How does a binder grip a mostly helical surface where nonpolar side chains lie among charged and polar ones? It must cover the oily patches while offering partners to any polar groups it takes out of water. Here a nanobody faces that problem on a PABS domain-containing protein from Candidatus Pelagibacteraceae.

Target sequence: MQCIWGDAFESIKSANEDTYDQIFIDLNDDQFCIDLAAKNMDSLVRILKPKGVITAQVGSQDKKPQQVENWLNVFNHYFGNTNLSRVYIPSFDCSWNFSSSINH

Starting nanobody: QVQLAESGGGLVQPGGSLRLSCSASGGDFEELALGWYRQAPGKQRELVASIGKGTSGKTNYADSVKGRFTISRDNVEKRVYLEMNNLKPEDTAVYYCNALEGYYGYWGQGTQVTVSS

Here is the predicted structure of the unmutated complex.
Amino acid sequence: MQCIWGDAFESIKSANEDTYDQIFIDLNDDQFCIDLAAKNMDSLVRILKPKGVITAQVGSQDKKPQQVENWLNVFNHYFGNTNLSRVYIPSFDCSWNFSSSINH
Amino acid sequence: QVQLAESGGGLVQPGGSLRLSCSASGGDFEELALGWYRQAPGKQRELVASIGKGTSGKTNYADSVKGRFTISRDNVEKRVYLEMNNLKPEDTAVYYCNALEGYYGYWGQGTQVTVSS
């Protein structure tokens, strides 16, 4: 599975401030894509409306606890609020975590 | 790799002001998102203020400090500041400087702020 950030990054940088009601990040567990998304969080904050919601699939706390913790730290830093939820996925026989934050 | 050092804490009367400073070394300062956290005895560490990377980073404040505290950064001197006005006893805590390089966090050792008559 391949992460392509060039076109998405350019679209995020060129989008108007306060444009989106919701942003959903689902980058699988590719560390390069995760790192790139975190480094561009300032742009994601900029394009998200006040009171808009950003949600990320942050992986499994049971299998990758450090990845989940890193995401929670980023969301807390940028938004000051984080809600972690857990969804069991029967087809994978595991739980996945989603982190959600509300923009100011 | 990134090293942070806080200064400017101390004892101040209610209603007073303090300015915290945090110097950063290592890494690329303009690529760091910066923040101030605090931890009072028996409480969890909480975000006080944050500022995004670069020269145009957006600021964010905890509701309890809005209108009283101001975060700023100096990219030339590689410092982040927290200007604290109208201090209250509930602002008493150890204040920590924080930097994010991507999603990796770095912390200073903390500086004590005490608001007491």
């Amino acid at each position: 599975m391949q992460c392509i950030w060039g076109d998405a990054f350019e679209s995020i940088k060129s989008a108007n401030e306060d444009t989106y009601d919701q942003i959903f990040i689902d980058l699988n567990d590719d560390q390069f894509c995760i790192d790139l998304a975190a480094k561009n969080m300032d742009s994601l904050v900029r394009i998200l409306k006040p009171k808009g919601v950003i949600t990320a699939q942050v992986g499994s706390q049971d299998k990758k606890p450090q990845q989940v913790e890193n995401w929670l730290n980023v969301f807390n830093h940028y938004f000051g609020n984080t809600n972690l939820s857990r969804v069991y996925i029967p087809s994978f026989d595991c739980s996945w975590n989603f982190s959600s934050s509300i923009n100011h | 790799q990134v090293q942070l050092a806080e200064s400017g804490g101390g004892l101040v009367q209610p209603g007073g002001s303090l300015r915290l400073s945090c110097s950063a070394s290592g890494g690329d300062f303009e690529e760091l998102a910066l923040g101030w956290y605090r931890q009072a005895p028996g409480k969890q560490r909480e975000l006080v203020a944050s500022i995004g990377k670069g020269t145009s980073g957006k600021t964010n404040y905890a509701d309890s400090v809005k209108g009283r505290f101001t975060i700023s950064r100096d990219n030339v001197e590689k410092r982040v500041y927290l200007e604290m006005n109208n201090l209250k006893p509930e602002d008493t805590a150890v204040y920590y400087c924080n930097a994010l390089e991507g999603y990796y966090g770095y912390w200073g050792q903390g500086t004590q702020v005490t608001v007491s008559s």

However plausible they look, all structures and binding effects here are computed, not measured. Residues are numbered sequentially along each chain, without an antibody numbering scheme. Each trial modifies the working design, the best so far, and is compared with it.

## Trial 1: A33P and Y103L

In CDR1, A33 rests against target Y78. In CDR3, Y103 hydrogen-bonds to target Q31 and touches I34, A38 and N70. What do A33P and Y103L do together?

The pair is predicted to be neutral and is not kept. Proline adds contact with target H77, while leucine gives up the hydrogen bond but adds target W71 and V74. New packing may offset the lost interactions.

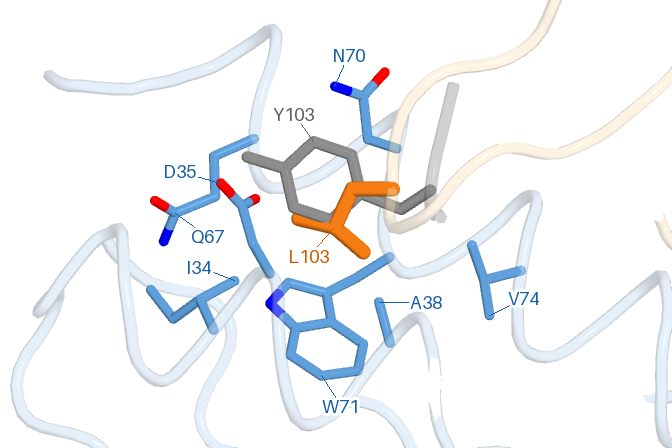
Y103L, with the old side chain gray, the new one orange, and target residues including I34, A38 and W71 blue. These views use one predicted model apiece and draw its polar contacts as dashes; some don't hold up in repeat predictions, and the text doesn't count them.

## Trial 2: G102A

Binder G102 grazes target A38, K39 and V74. Does the methyl group added by G102A matter?

It is predicted to be harmless but no help, so glycine stays. Alanine only brushes target A38 and V74, apparently burying little extra surface.

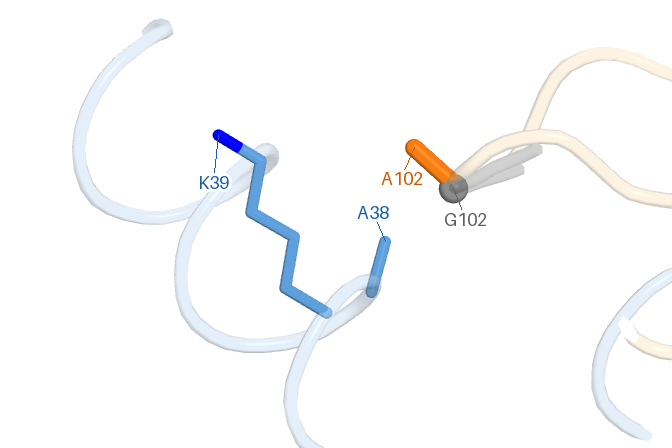
G102A beside target A38 and K39.

## Trial 3: L100E and Y103E

Binder L100 lies against target V74 and H77, and Y103 against I34, A38 and N70. What happens when L100E and Y103E make both acidic?

Predicted binding is far weaker, and the nanobody cannot be placed reliably. Burying carboxylates against nonpolar side chains is probably costly, though neither substitution is tested alone.

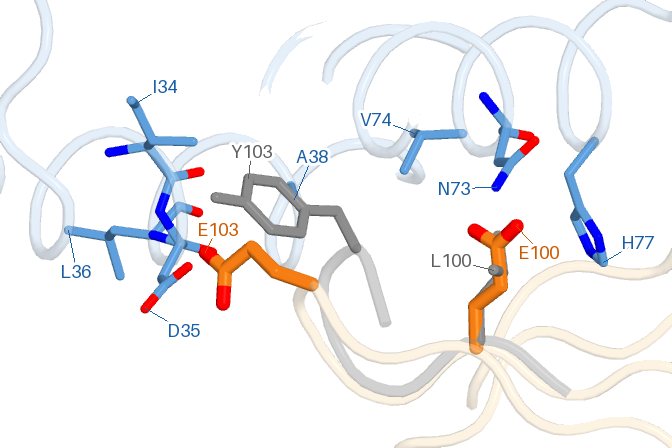
L100E and Y103E laid onto the earlier pose, near target I34, D35, V74 and H77.

## Trial 4: L100V

L100V shortens the side chain that meets target V74 and H77. How much does that length count?

The variant ranks about the same, and leucine remains. Valine keeps both contacts and adds target N73, suggesting that a smaller aliphatic group can do the same job.

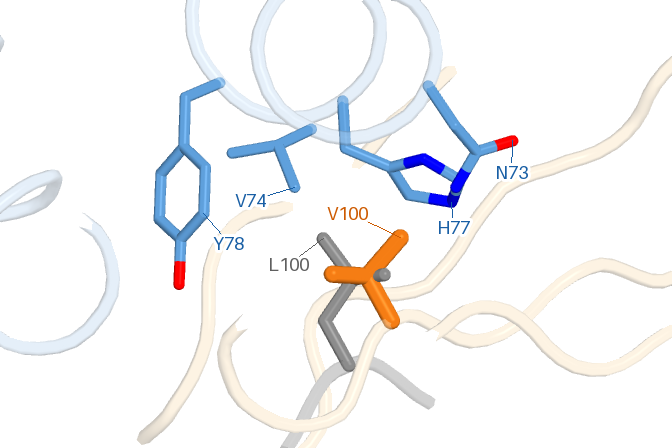
L100V with target N73, V74, H77 and Y78.

## Trial 5: G35F and L100I

Binder G35 scarcely reaches target H77, which L100 contacts along with V74. How does adding a ring with G35F and moving a branch with L100I turn out?

The result is a predicted loss, with no dependable binding geometry. Since valine is tolerated at 100, crowding by the new ring is a reasonable suspect, but isoleucine cannot be cleared.

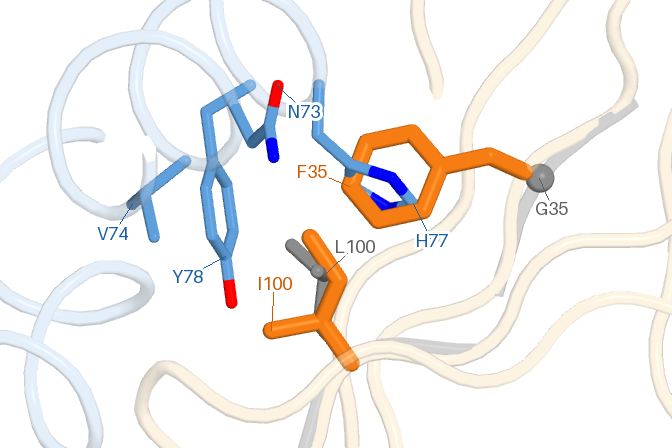
G35F and L100I superimposed on the earlier pose, beside target V74, H77 and Y78.

## Trial 6: L100E and Y103H

L100E replaces the leucine on target V74 and H77, while Y103H puts a smaller, polar ring where tyrosine meets target I34, A38 and N70. What follows?

The pair is predicted to be strongly deleterious, and its placement is uncertain. Glutamate at 100 is shared with trial 3 and may be the cause, although histidine could contribute.

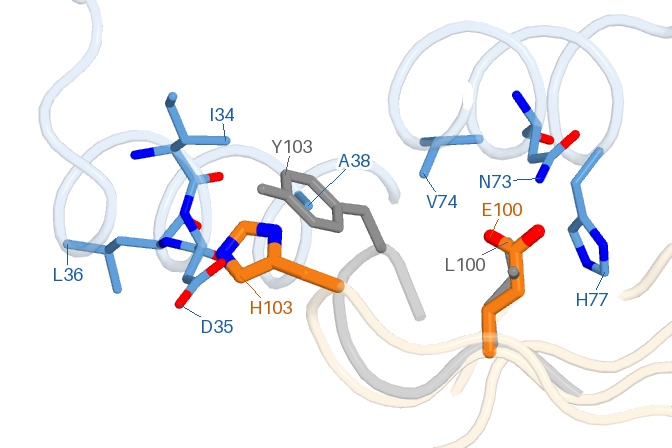
L100E and Y103H laid onto the earlier pose, near target I34, A38, V74 and H77.

## Trial 7: A33L, G57K and Y104H

Binder A33 touches target Y78, G57 skims target D42, and Y104 skims target Q31, D35 and N70. Do A33L, G57K and Y104H shift the balance?

Together they are predicted to be neutral, and none is retained. L33 contacts target H77 instead, K57 finds no steady partner, and H104 stays marginal. A positive charge near an acid evidently does not guarantee a salt bridge.

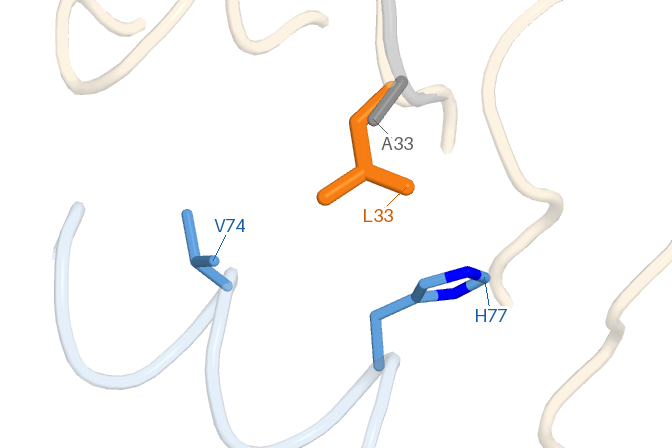
A33L near target V74 and H77, with the old binder laid onto the new pose.

## Trial 8: G52R and E101D

In CDR2, G52 sits just within reach of target D42, while E101 in CDR3 has no lasting contact. What comes of G52R and E101D?

They bring a predicted gain, and both enter the working design. R52 forms a salt bridge with target D42 and leans on Y78, whereas D101 only grazes target D35 and K39. Arginine, able to reach both an acid and an aromatic ring, is the likelier contributor, though its effect is not isolated.

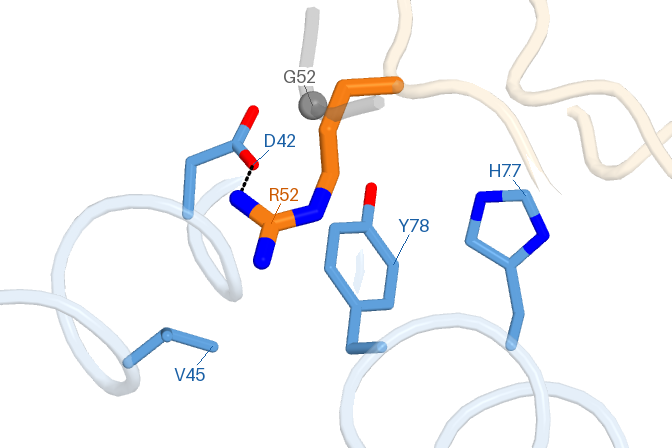
G52R among target D42, V45, H77 and Y78.

## Trial 9: L100Y

Binder L100 now nestles against target N73, V74 and H77. How does the aromatic ring of L100Y fare there?

It ranks far worse, and no convincing complex emerges. A spot that accepts leucine or valine probably lacks room for a long, rigid ring.

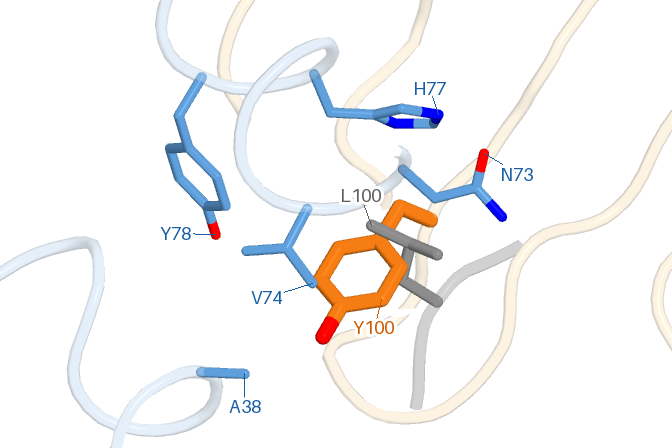
L100Y with target N73, V74 and H77.

## Trial 10: Y104S

In the working design, Y104 rests on target D35. What if Y104S keeps a hydroxyl but removes the ring?

Predicted binding is weaker. Serine makes no stable contact, and binder Y37 loses its hydrogen bond to target N76. Tyrosine seems to supply reach and surface that serine lacks.

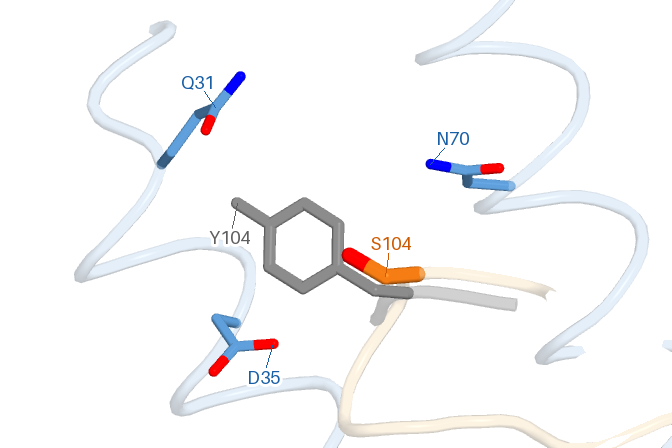
Y104S near target Q31, D35 and N70.

## Trial 11: Y103F

Binder Y103 now lies among target I34, D35, Q67, N70 and W71, and hydrogen-bonds to the backbone of Q67. What is the effect of removing its hydroxyl with Y103F?

The substitution is predicted to be beneficial and is carried forward. F103 loses that bond but keeps the packing and its own backbone hydrogen bond to target D35, and adds target A38. The hydroxyl may have cost more to take out of water than its bond repaid.

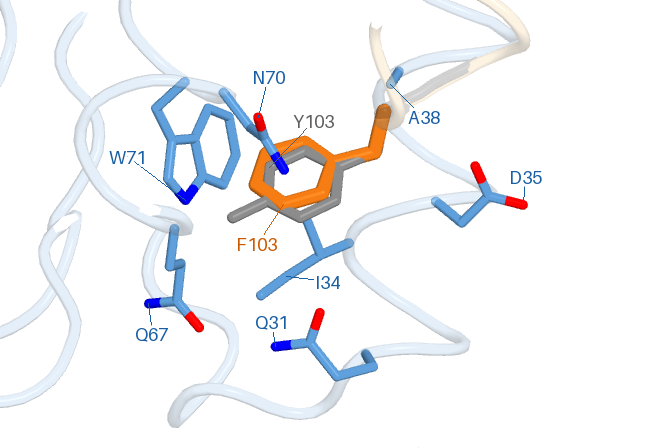
Y103F among target I34, D35, A38, Q67, N70 and W71.

## Trial 12: A33P and Y104K

Binder A33 now touches target H77, while Y104 hydrogen-bonds to target Q31 and covers D35. How do A33P and Y104K compare?

This variant ranks worse. Proline keeps the H77 contact, but lysine settles on nothing, despite the nearby acid. Losing the tyrosine is the likelier cause, given trial 10.

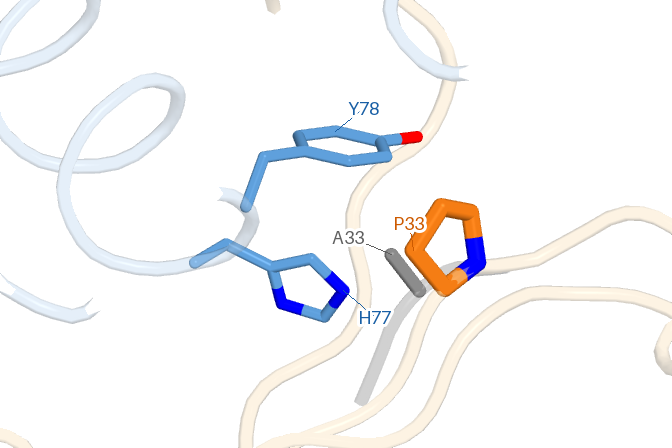
A33P beside target H77 and Y78.

## Trial 13: S50H, I51T and R52N

Binder S50 and the backbone of I51 hydrogen-bond to target H77, and R52 engages target D42 and Y78. What happens when S50H, I51T and R52N rewrite this stretch?

The combination is predicted to be harmful. H50 keeps the bond to the target backbone, but T51 and N52 make only glancing contact. Short, neutral asparagine cannot replace the salt bridge, which may explain much of the loss.

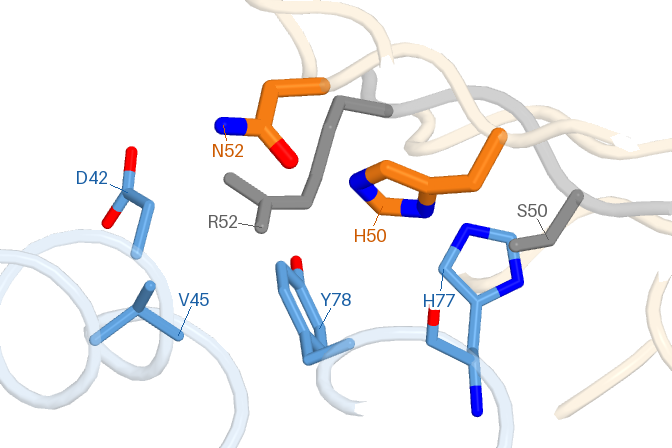
S50H and R52N with target D42, V45, H77 and Y78.

## Trial 14: K53Q, L100F and D101S

Binder K53 bonds to the backbone of target K39, L100 meets target N73, V74 and H77, and D101 skims target D35 and K39. Where do K53Q, L100F and D101S lead?

They give a large predicted loss and no trustworthy arrangement of the two proteins. A ring at 100 echoes trial 9, though the other substitutions may share responsibility.

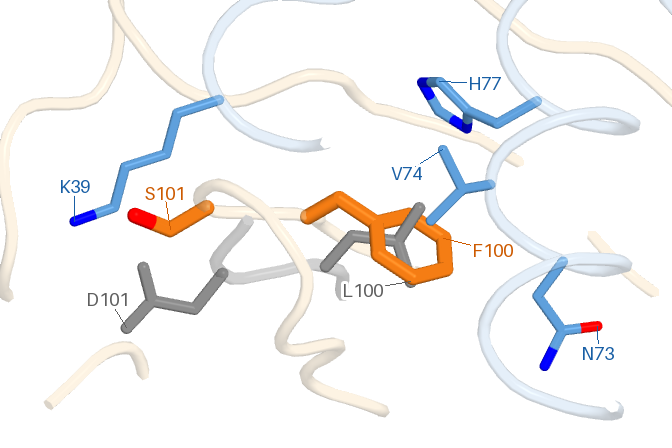
L100F and D101S near target K39, N73, V74 and H77.

## Trial 15: F103L

Binder F103 spans target I34, D35, A38, Q67, N70 and W71. F103L keeps the position hydrophobic, so does shape matter?

Predicted binding is much weaker. Leucine retains target A38, N70 and W71 but loses the rest, including the backbone bond to D35. Leucine was tolerated in trial 1, but alongside A33P and in a design whose tyrosine made less extensive contact. The ring probably matters more once it is seated this fully.

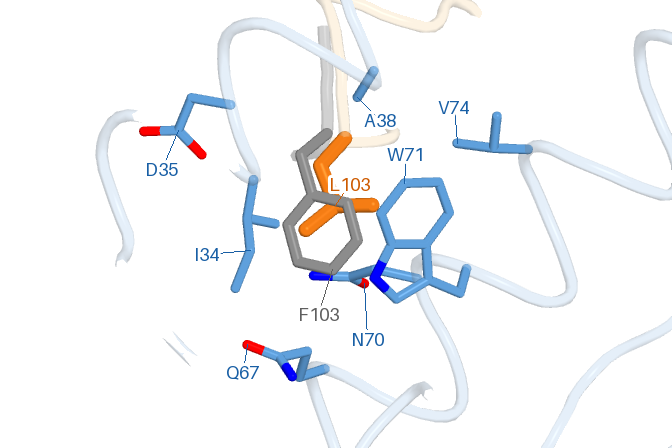
F103L among target I34, D35, A38, N70 and W71.

## Trial 16: E31K, L32F and A33G

Binder E31 and L32 have no steady hold on the target, and A33 touches target H77. What do E31K, L32F and A33G change?

The trio is predicted to be helpful and joins the working design. K31 and F32 still have no regular partners, and G33 only brushes target H77, so the contacts do not explain the gain.

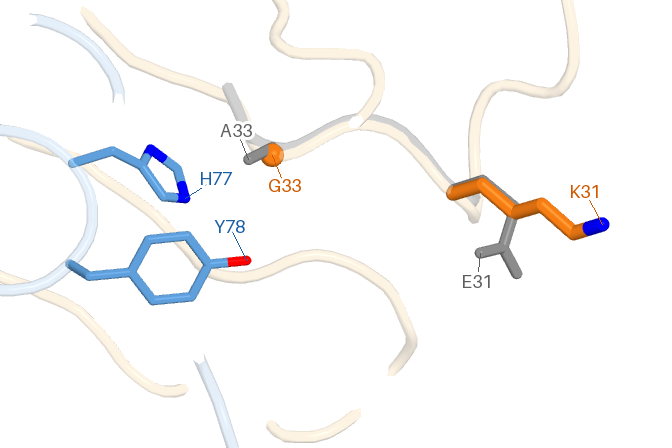
A33G and E31K, with target H77 and Y78.

## Trial 17: L34N, G102Q and Y104R

Binder L34 grazes target H77, G102 lies lightly by target D35, A38, K39 and V74, and Y104 engages target Q31 and D35. How do L34N, G102Q and Y104R rank?

They rank far worse. Q102 presses against target K39, N34 stays marginal, and R104 has no stable contact. Binder K53 and F103 also lose their hydrogen bonds to the target. Glutamine may displace its neighbours, compounding the loss of tyrosine.

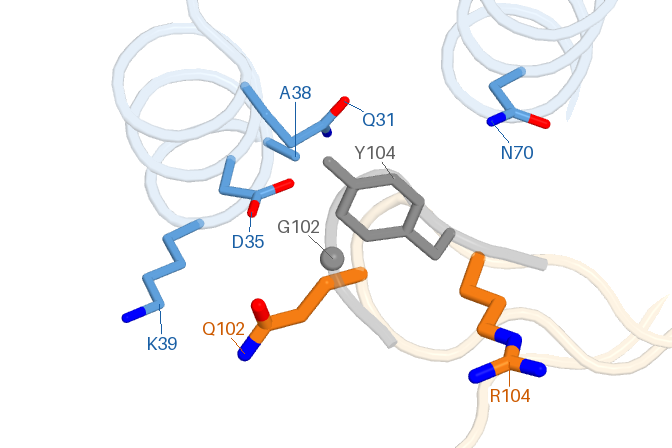
G102Q and Y104R near target Q31, D35, A38 and K39.

## Trial 18: L100H

L100H puts a ring smaller than tyrosine's where leucine meets target N73, V74 and H77. How is it received?

The predicted loss is large, with no reliable placement of the binder. Flat, polar histidine is probably a poor match for the surface around target V74.

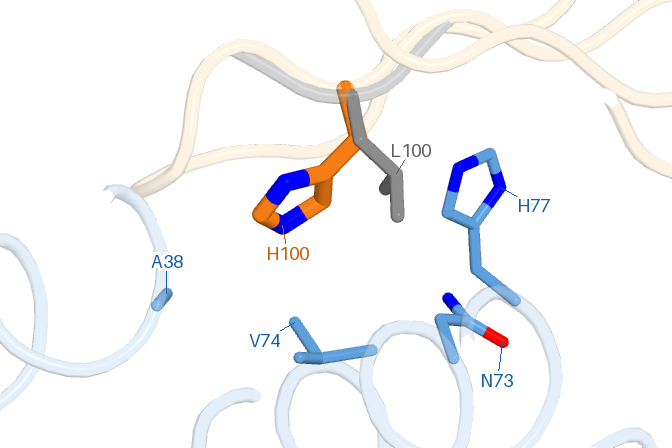
L100H laid onto the earlier pose, beside target N73, V74 and H77.

## What the predictions favor

The best design carries E31K, L32F, A33G, G52R, E101D and Y103F. It ranks far better than the starting nanobody, and its interface is predicted with confidence.

Final sequence: QVQLAESGGGLVQPGGSLRLSCSASGGDFEKFGLGWYRQAPGKQRELVASIRKGTSGKTNYADSVKGRFTISRDNVEKRVYLEMNNLKPEDTAVYYCNALDGFYGYWGQGTQVTVSS

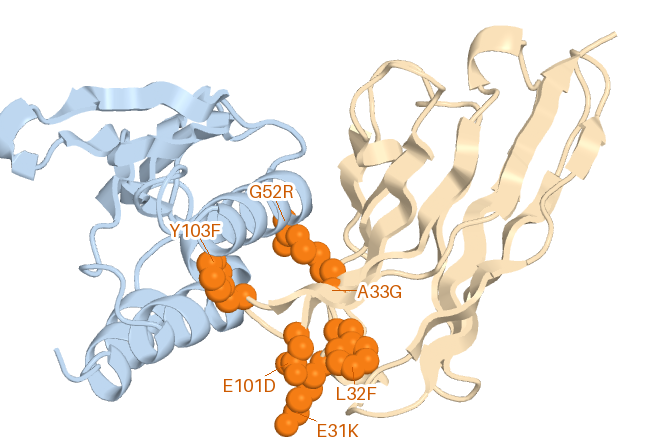
The final complex, with the target pale blue, the binder pale orange, and side chains that differ from the start as orange spheres.

In CDR3, the predictions favor phenylalanine at 103, spanning the target surface from I34 and A38 to N70 and W71. Position 100 suits a compact aliphatic side chain against target V74 and H77: leucine, or valine as tested in the starting design. Tyrosine is preferred at 104, where it reaches target Q31 and D35.

In CDR2, they favor arginine at 52, paired with target D42 and lying against Y78. Binder S50, K53 and framework N60 add hydrogen bonds to the target backbone. The framework also offers L47 to target N76 and R45 to target E69, though neither is varied here.

The predictions argue against rings at 100, leucine in place of the seated F103, and serine at 104. Less directly, because the evidence comes from combined substitutions, they also discourage acids at 100 or 103, lysine or arginine at 104, bulk at binder positions 35 and 102, and giving up the salt bridge at 52.